Mutating a minibinder against a CNH domain-containing protein

The target is a CNH domain-containing protein from Clupeocephala, with this sequence: MALLCGRNRHVHLHPWGVLEGAEAAFDIKLTETKGCQALTTGVLRPGGPACLLAAVKRQVLCYEITRAKPHHRKLWEVQAPGVAQWLGMVRERLCVGYPSGFALLALQGESSPVSLVSPGDPSLAFLAQQPLDALHALEVGTTELLLCFSQLGIYVDPTGKRSRAQELMWPATPLACSTSRFVFVFEWLSC

The starting design is a 65-residue minibinder: SRKLRLEIYYLDPEAGDIAKMTVIVSPDGKMDITADKPFRGLTDEDIRLILSAIRLAAKIVKENN

Computed backbone of the complex, before any changes:
Amino acid sequence: MALLCGRNRHVHLHPWGVLEGAEAAFDIKLTETKGCQALTTGVLRPGGPACLLAAVKRQVLCYEITRAKPHHRKLWEVQAPGVAQWLGMVRERLCVGYPSGFALLALQGESSPVSLVSPGDPSLAFLAQQPLDALHALEVGTTELLLCFSQLGIYVDPTGKRSRAQELMWPATPLACSTSRFVFVFEWLSC
Amino acid sequence: SRKLRLEIYYLDPEAGDIAKMTVIVSPDGKMDITADKPFRGLTDEDIRLILSAIRLAAKIVKENN
């Protein structure tokens, strides 16, 4: 289990059973994660290790997480196209959200990040005019993604070209995108 | 006293489309729930998450009245 702790927002590792008293307690501070803005877990390659991924500014840090001591090993780091606001697994690849954009990050042996907001699509050019906070990216069937920003959701195909003319307009900024399948929006109604 | 609106956007794995549920929580704690499309393919975990969000909405209303 990984938590963001303290005023400096470091990632801390705890055993799963510590709250129930089943395992020996430990608390491991990942010092390079100072100011962590987003985190996720996943398996980045078939049959590969379970990873914890932490975003600090424009850097994404990858740690292998194991049950045996020392419980973690830093594998690599990579620079995101912008200040990371969200991390997640999208189509079995690591995706980063940043102001007005989402990208699939280039990992070992890959040349560059793949933007999910294609610069060659003029219908998406408005995103560069007003920076929107990137909240979550969702897979829609096998052919589309829904890119969730602070004010709206946009459908794109896997190459980052807009796939539907109509965006989703949220009535207020979503408070939580807690799974790959849900967005929760809370709004007080006027009297 | 103010009402709170919770909108739940759900990606239907079978239809490949987004369904929306709207929960309006009144100051007396009563709720009106509607959906624009069926919520299909929900797992037990999905149900627990939806219920947690609805209960959070009720708590927010109670604590602000």

Every structure and outcome here is a computed view of the interface, and none has been measured at the bench.

The first step makes L6K and N64S in the starting design, and the variant is predicted to bind far more weakly. The binder's L6, in its first strand, had been lying against target F184 and F186, while N64, on its helix, rested against target W188. The variant cannot be placed on the target reliably, so there are no new contacts to read. Pushing a charged lysine against aromatic rings in a partly buried site could be costly, but the shorter serine may contribute too. The starting design remains the current lead.

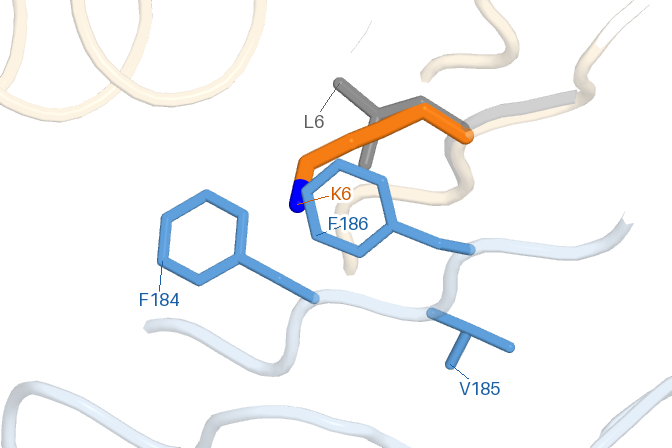
L6K laid onto the earlier design's pose, with the old side chain in gray, the new one in orange, and target F184, V185 and F186 in blue. Throughout, dashed lines are the polar contacts of just the one model drawn; the text counts only contacts that most of the models share.

Next come L4F and D46K, which together weaken the predicted binding. In the current lead, L4 of the first strand touches target E187 and W188, and D46 of the helix forms a salt bridge with target R181 while leaning on F182. Again the variant's position is uncertain. The charge reversal is a natural suspect, since it would replace an attraction to the arginine with a repulsion, though this pair cannot separate the mutations. Neither is kept.

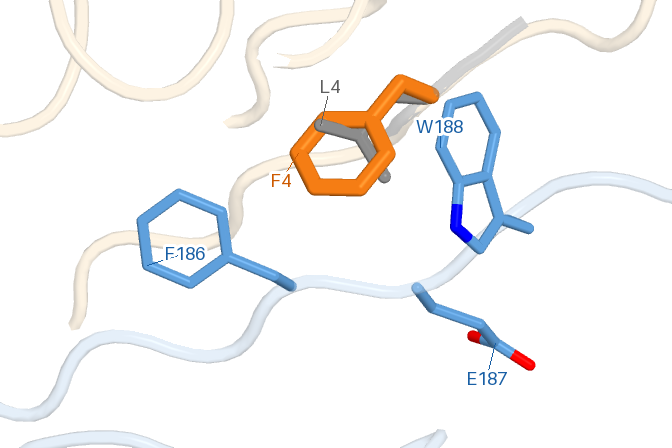
L4F laid onto the earlier design's pose, beside target F186, E187 and W188.

The third step pairs L4F with E7Q, and predicted binding is about the same. The binder's F4 keeps the leucine's contacts and also reaches target L138 and F186. Its Q7 preserves the backbone hydrogen bond to target V185 but leaves P171. The binder shifts as a whole, so that its L56 gains target C148 and W170 while its A57 and L60's predecessor, I60, lose target F186. Gains and losses appear to cancel, and the current lead stays. With phenylalanine tolerated here, D46K looks the likelier cause of the previous loss.

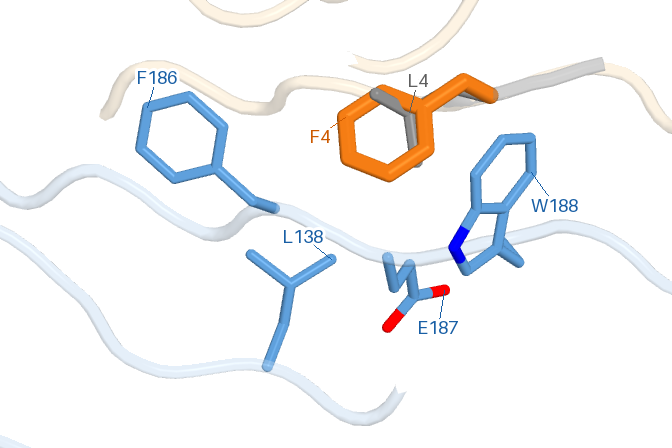
L4F with the old binder laid onto the new pose, showing target L138, F186, E187 and W188.

With L11A and R48E, the binder is predicted to bind far more tightly. Its L11, at the end of the first strand, had pressed against target E139, V140 and R181. The alanine keeps the backbone hydrogen bond to R181 and touches target L138, while binder Y9 picks up target L168 and binder I18 picks up target V140. Perhaps the smaller side chain lets the neighboring residues settle closer. Position 48, on the helix, has no persistent contact as either arginine or glutamate, but its charge could act at a distance or within the binder, so the gain belongs to the pair. Both are carried forward in the current lead.

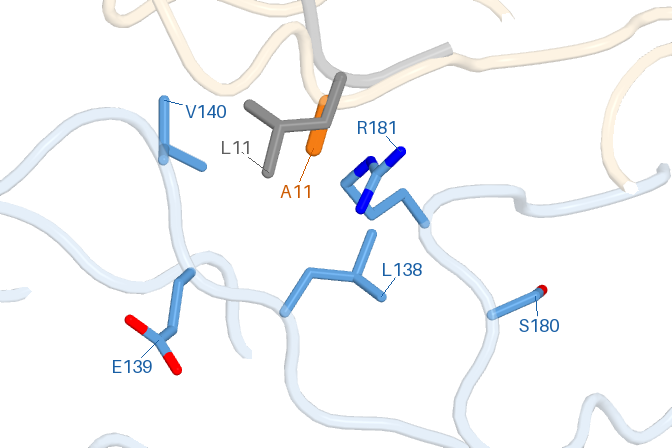
L11A among target L138, E139, V140, S180 and R181.

Adding Y9F and L49I gives a design expected to bind more weakly. Like the tyrosine before it, binder F9 sits against target L168, W170, V183 and V185 and makes a backbone hydrogen bond to V183. On the helix, I49 retains target F182 and F184 and adds T179. These contacts do not explain the loss. The missing hydroxyl could matter, as could the poorer fit of a beta-branched residue in a helix. The pair is dropped.

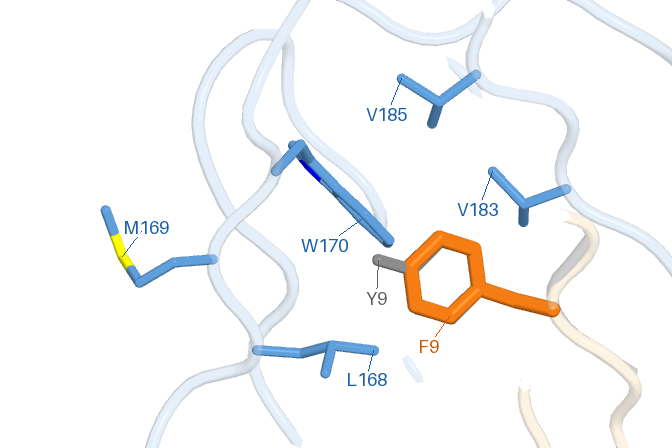
Y9F with target L168, M169, W170, V183 and V185.

Step six combines L6Y and Y9F, and the computed binding is far weaker. These first-strand positions normally touch different target patches, F184 and F186 for L6, and the hydrophobic surface around W170 for Y9. No dependable arrangement emerges for the variant. A tyrosine may be too bulky for position 6, but Y9F has now appeared in successive losses and could share the blame. The current lead is unchanged.

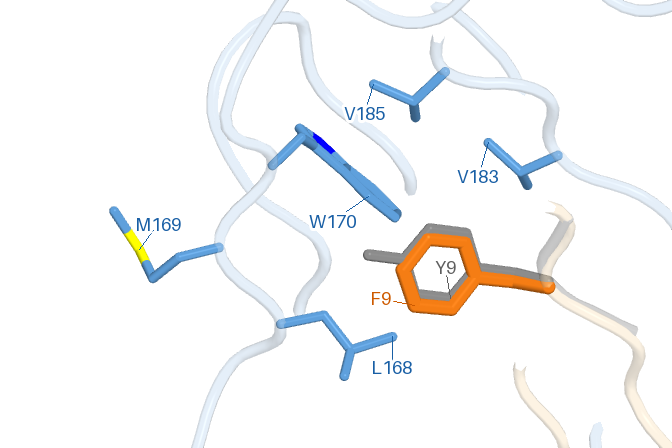
Y9F laid onto the earlier design's pose, near target L168, M169, W170, V183 and V185.

The variant carrying S1T and D17P is predicted to bind more weakly. The binder's first residue only grazes target C191, whether serine or threonine. D17, in the second strand, had a salt bridge to target R164, and the proline finds no lasting partner. The binder moves, and although its Y10 gains a hydrogen bond to target R181, its Y9 loses target W170 and its I18 loses target L146 and Y155. Proline removes both the charge and a backbone amide hydrogen, and it generally suits strands poorly, making it the more plausible cause. Neither mutation goes forward.

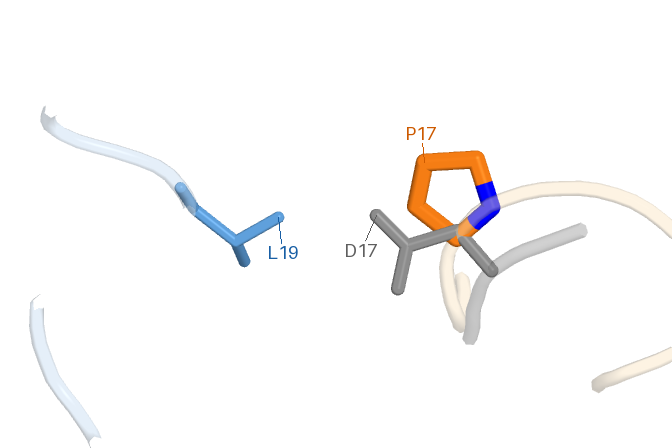
D17P with the old binder laid onto the new pose and target L19 drawn.

R5Q and Y10S follow, both in the first strand, and modelled binding weakens. The binder's Q5 still makes the backbone hydrogen bond to target E187 and touches L189, but a neutral amide cannot keep the arginine's salt bridge to E187. Where Y10 lay against target R181 and F182, the serine only skims them and the nearby surface. Binder Y9 also loses target L168, and binder P13 loses target R181. Either the lost charge pair or the lost ring could account for the result, and both original residues stay.

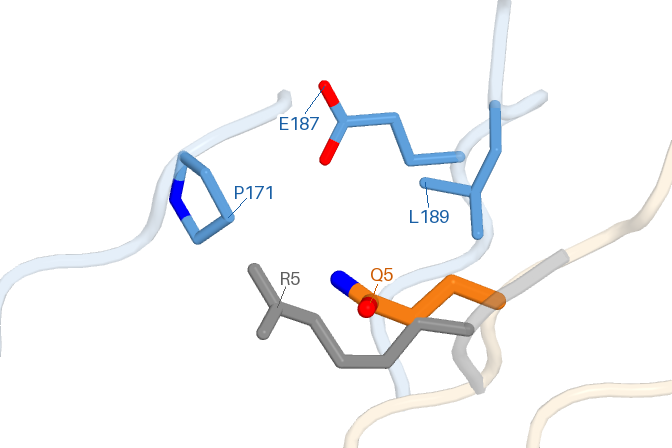
R5Q beside target P171, E187 and L189.

Step nine is I60Y alone, which leaves predicted binding essentially unchanged. This helix position touches target F186 and W188 with either side chain. There seems to be room for an aromatic ring, but it reaches no new partner, and the mutation is not adopted.

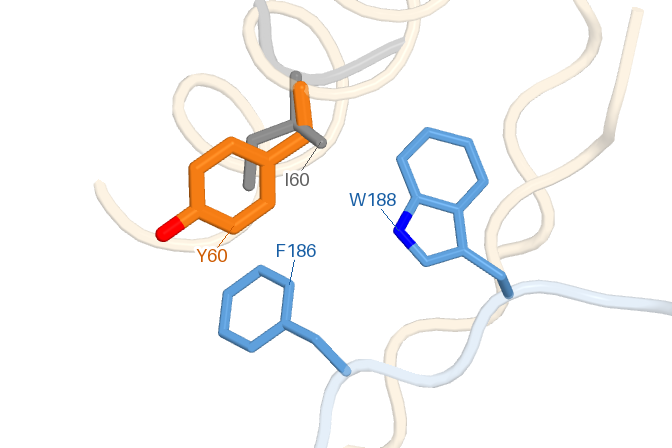
I60Y next to target F186 and W188.

G41D, in a binder loop, gives a design predicted to bind about as tightly as the current lead. The glycine just brushes target R181. One might expect an aspartate to pair with that arginine, but it makes no sustained contact with the target. An opposite charge in the neighborhood is apparently not enough, and G41 stays.

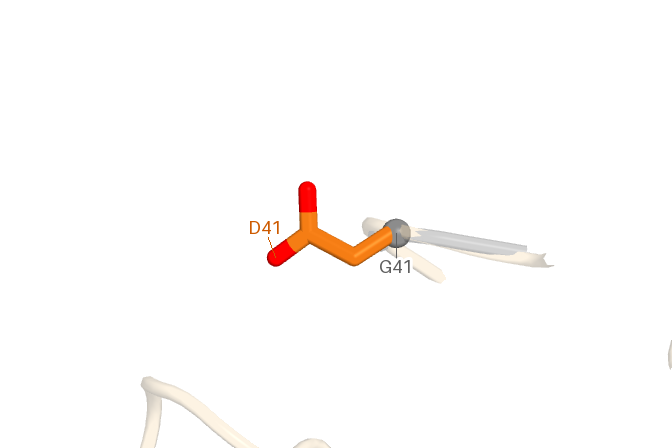
G41D, with no target residue close enough to be drawn.

The next step makes L6N and I60L, and the design is predicted to bind more tightly. Binder N6 touches target F186 but no longer F184, and L60 touches target W188 but, in this structure, no longer F186. Binder L42 and L49 also lose target F182 and F184, respectively. Contacts are only lost, so they do not explain the gain, and neither mutation is isolated. Position 6 evidently need not be hydrophobic: asparagine is neutral and close to leucine in size, which may be why it is accommodated where the longer lysine and bulkier tyrosine accompanied large losses. Both mutations join the current lead.

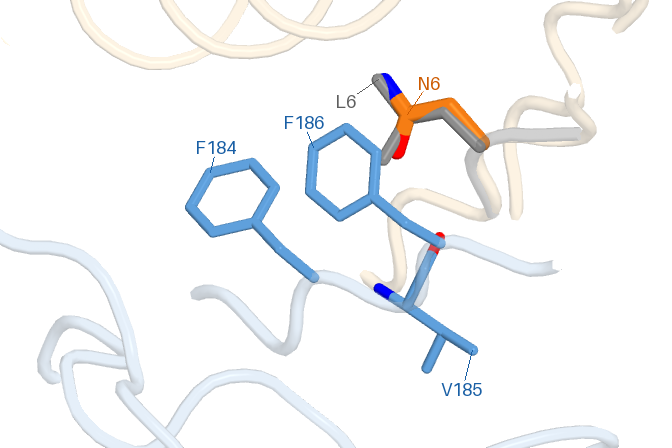
L6N with target F184, V185 and F186.

With E7H on its own, predicted binding becomes tighter. The binder's glutamate had touched target P171 and made a backbone hydrogen bond to V185. Histidine keeps both, lays its ring against V185 and adds a hydrogen bond to target E187. Elsewhere, binder Y10 gains a hydrogen bond to target R181, and binder L42 and L49 recover target F182 and F184. The likely benefit is that an acid near the target's E187 gives way to a residue that can both bond to it and cover the valine. The earlier glutamine, tried alongside L4F, also removed the charge but made neither contact. H7 is carried forward.

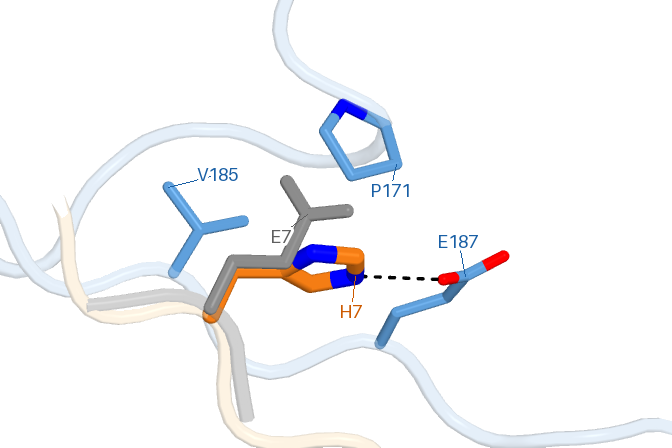
E7H among target P171, V185 and E187.

L42Y is tried next and is expected to bind more weakly. From its binder loop, the leucine had rested on target F182, whereas the tyrosine leaves that ring and only glances off target R181. The larger, more rigid side chain probably cannot occupy the same niche. The current lead keeps L42.

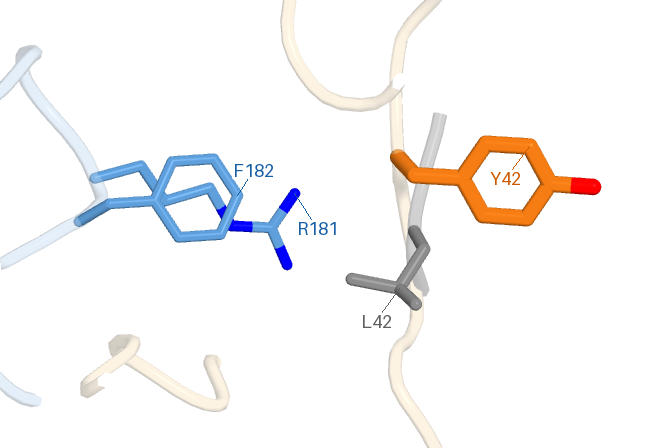
L42Y near target R181 and F182.

Step fourteen makes L49I by itself, with no appreciable change in predicted binding. The binder's leucine touches target T179, F182 and F184. Isoleucine gives up F182, while binder D46 settles against target R181. The mutation is not kept, but its neutrality points toward Y9F as the cause of the loss in step five, with the caveat that the surrounding design has changed since then.

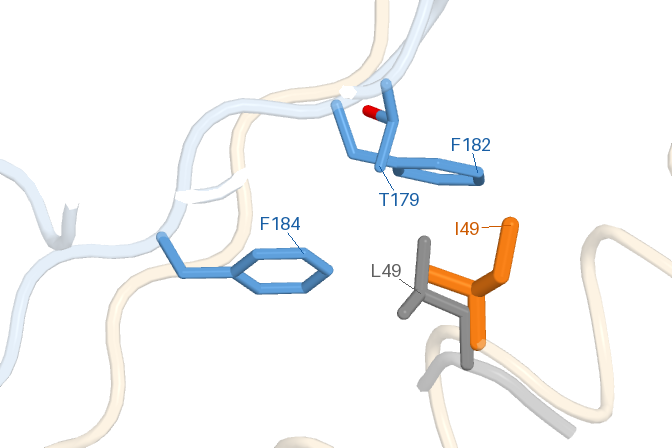
L49I against target T179, F182 and F184.

When R2K is combined with L49I, the binder is predicted to hold about as tightly as before. Its K2, in the opening loop, still touches target W188 but lacks the arginine's hydrogen bond to the backbone of target L189. I49 again keeps target T179 and F184 without F182, and binder I8 also loses F182. These contacts seem dispensable in this setting, but nothing is gained, and neither mutation is retained.

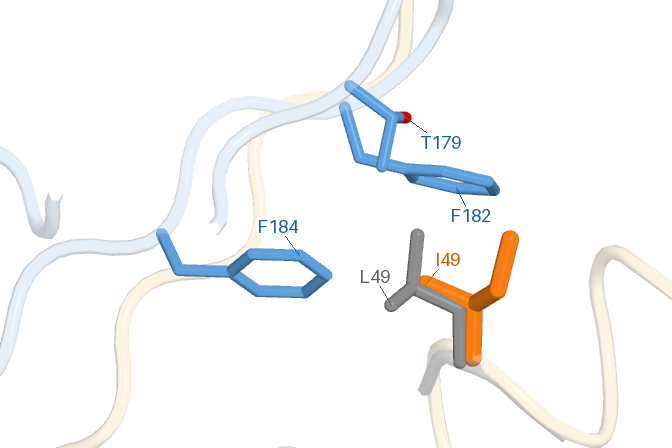
L49I in the variant that also carries R2K, with target T179, F182 and F184.

The best design overall carries L6N, E7H, L11A, R48E and I60L, and is predicted to bind far more tightly than the start, with a confidently modelled interface. Its sequence is: SRKLRNHIYYADPEAGDIAKMTVIVSPDGKMDITADKPFRGLTDEDIELILSAIRLAAKLVKENN

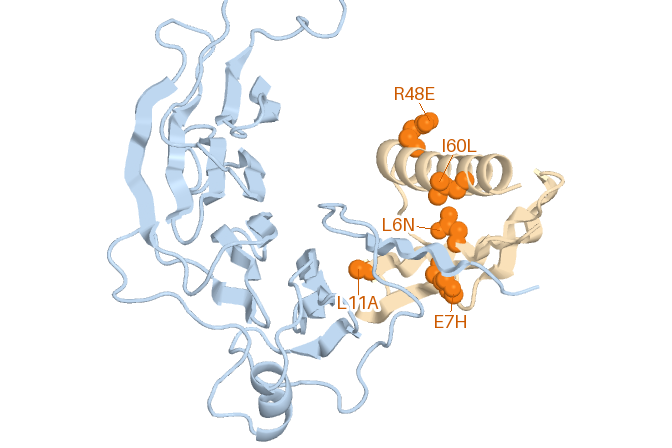
The whole final complex, with the target in pale blue, the binder in pale orange and the side chains that differ from the start as orange spheres.

What the predictions favor against this target is a binder strand paired along the target's R181 to L189 segment. Binder positions 3, 5, 7, 9 and 11 make backbone hydrogen bonds to target L189, E187, V185, V183 and R181, respectively. The preferred side chains along it are arginine at 5 and histidine at 7 to engage target E187, tyrosine at 9 on the patch around target W170, and tyrosine at 10 against target R181 and F182. A small alanine at 11 is favored together with glutamate at 48, and a compact, neutral asparagine at 6 together with leucine at 60, though neither pair has been separated.

The target's aromatic row of F182, F184, F186 and W188 is covered largely by aliphatic binder residues, including L4, I8, L42 and the helix face from L49 to V61. Positions 4, 49 and 60 tolerate some variation, while 42 prefers leucine to tyrosine. At the edges, binder D17 and D46 pair with target R164 and R181. The predictions argue against tyrosine at 42 and, on the less direct evidence of paired mutations, against breaking the salt bridges at 5, 17 or 46, putting proline in the second strand, placing lysine or tyrosine at 6, and trimming the tyrosines at 9 and 10.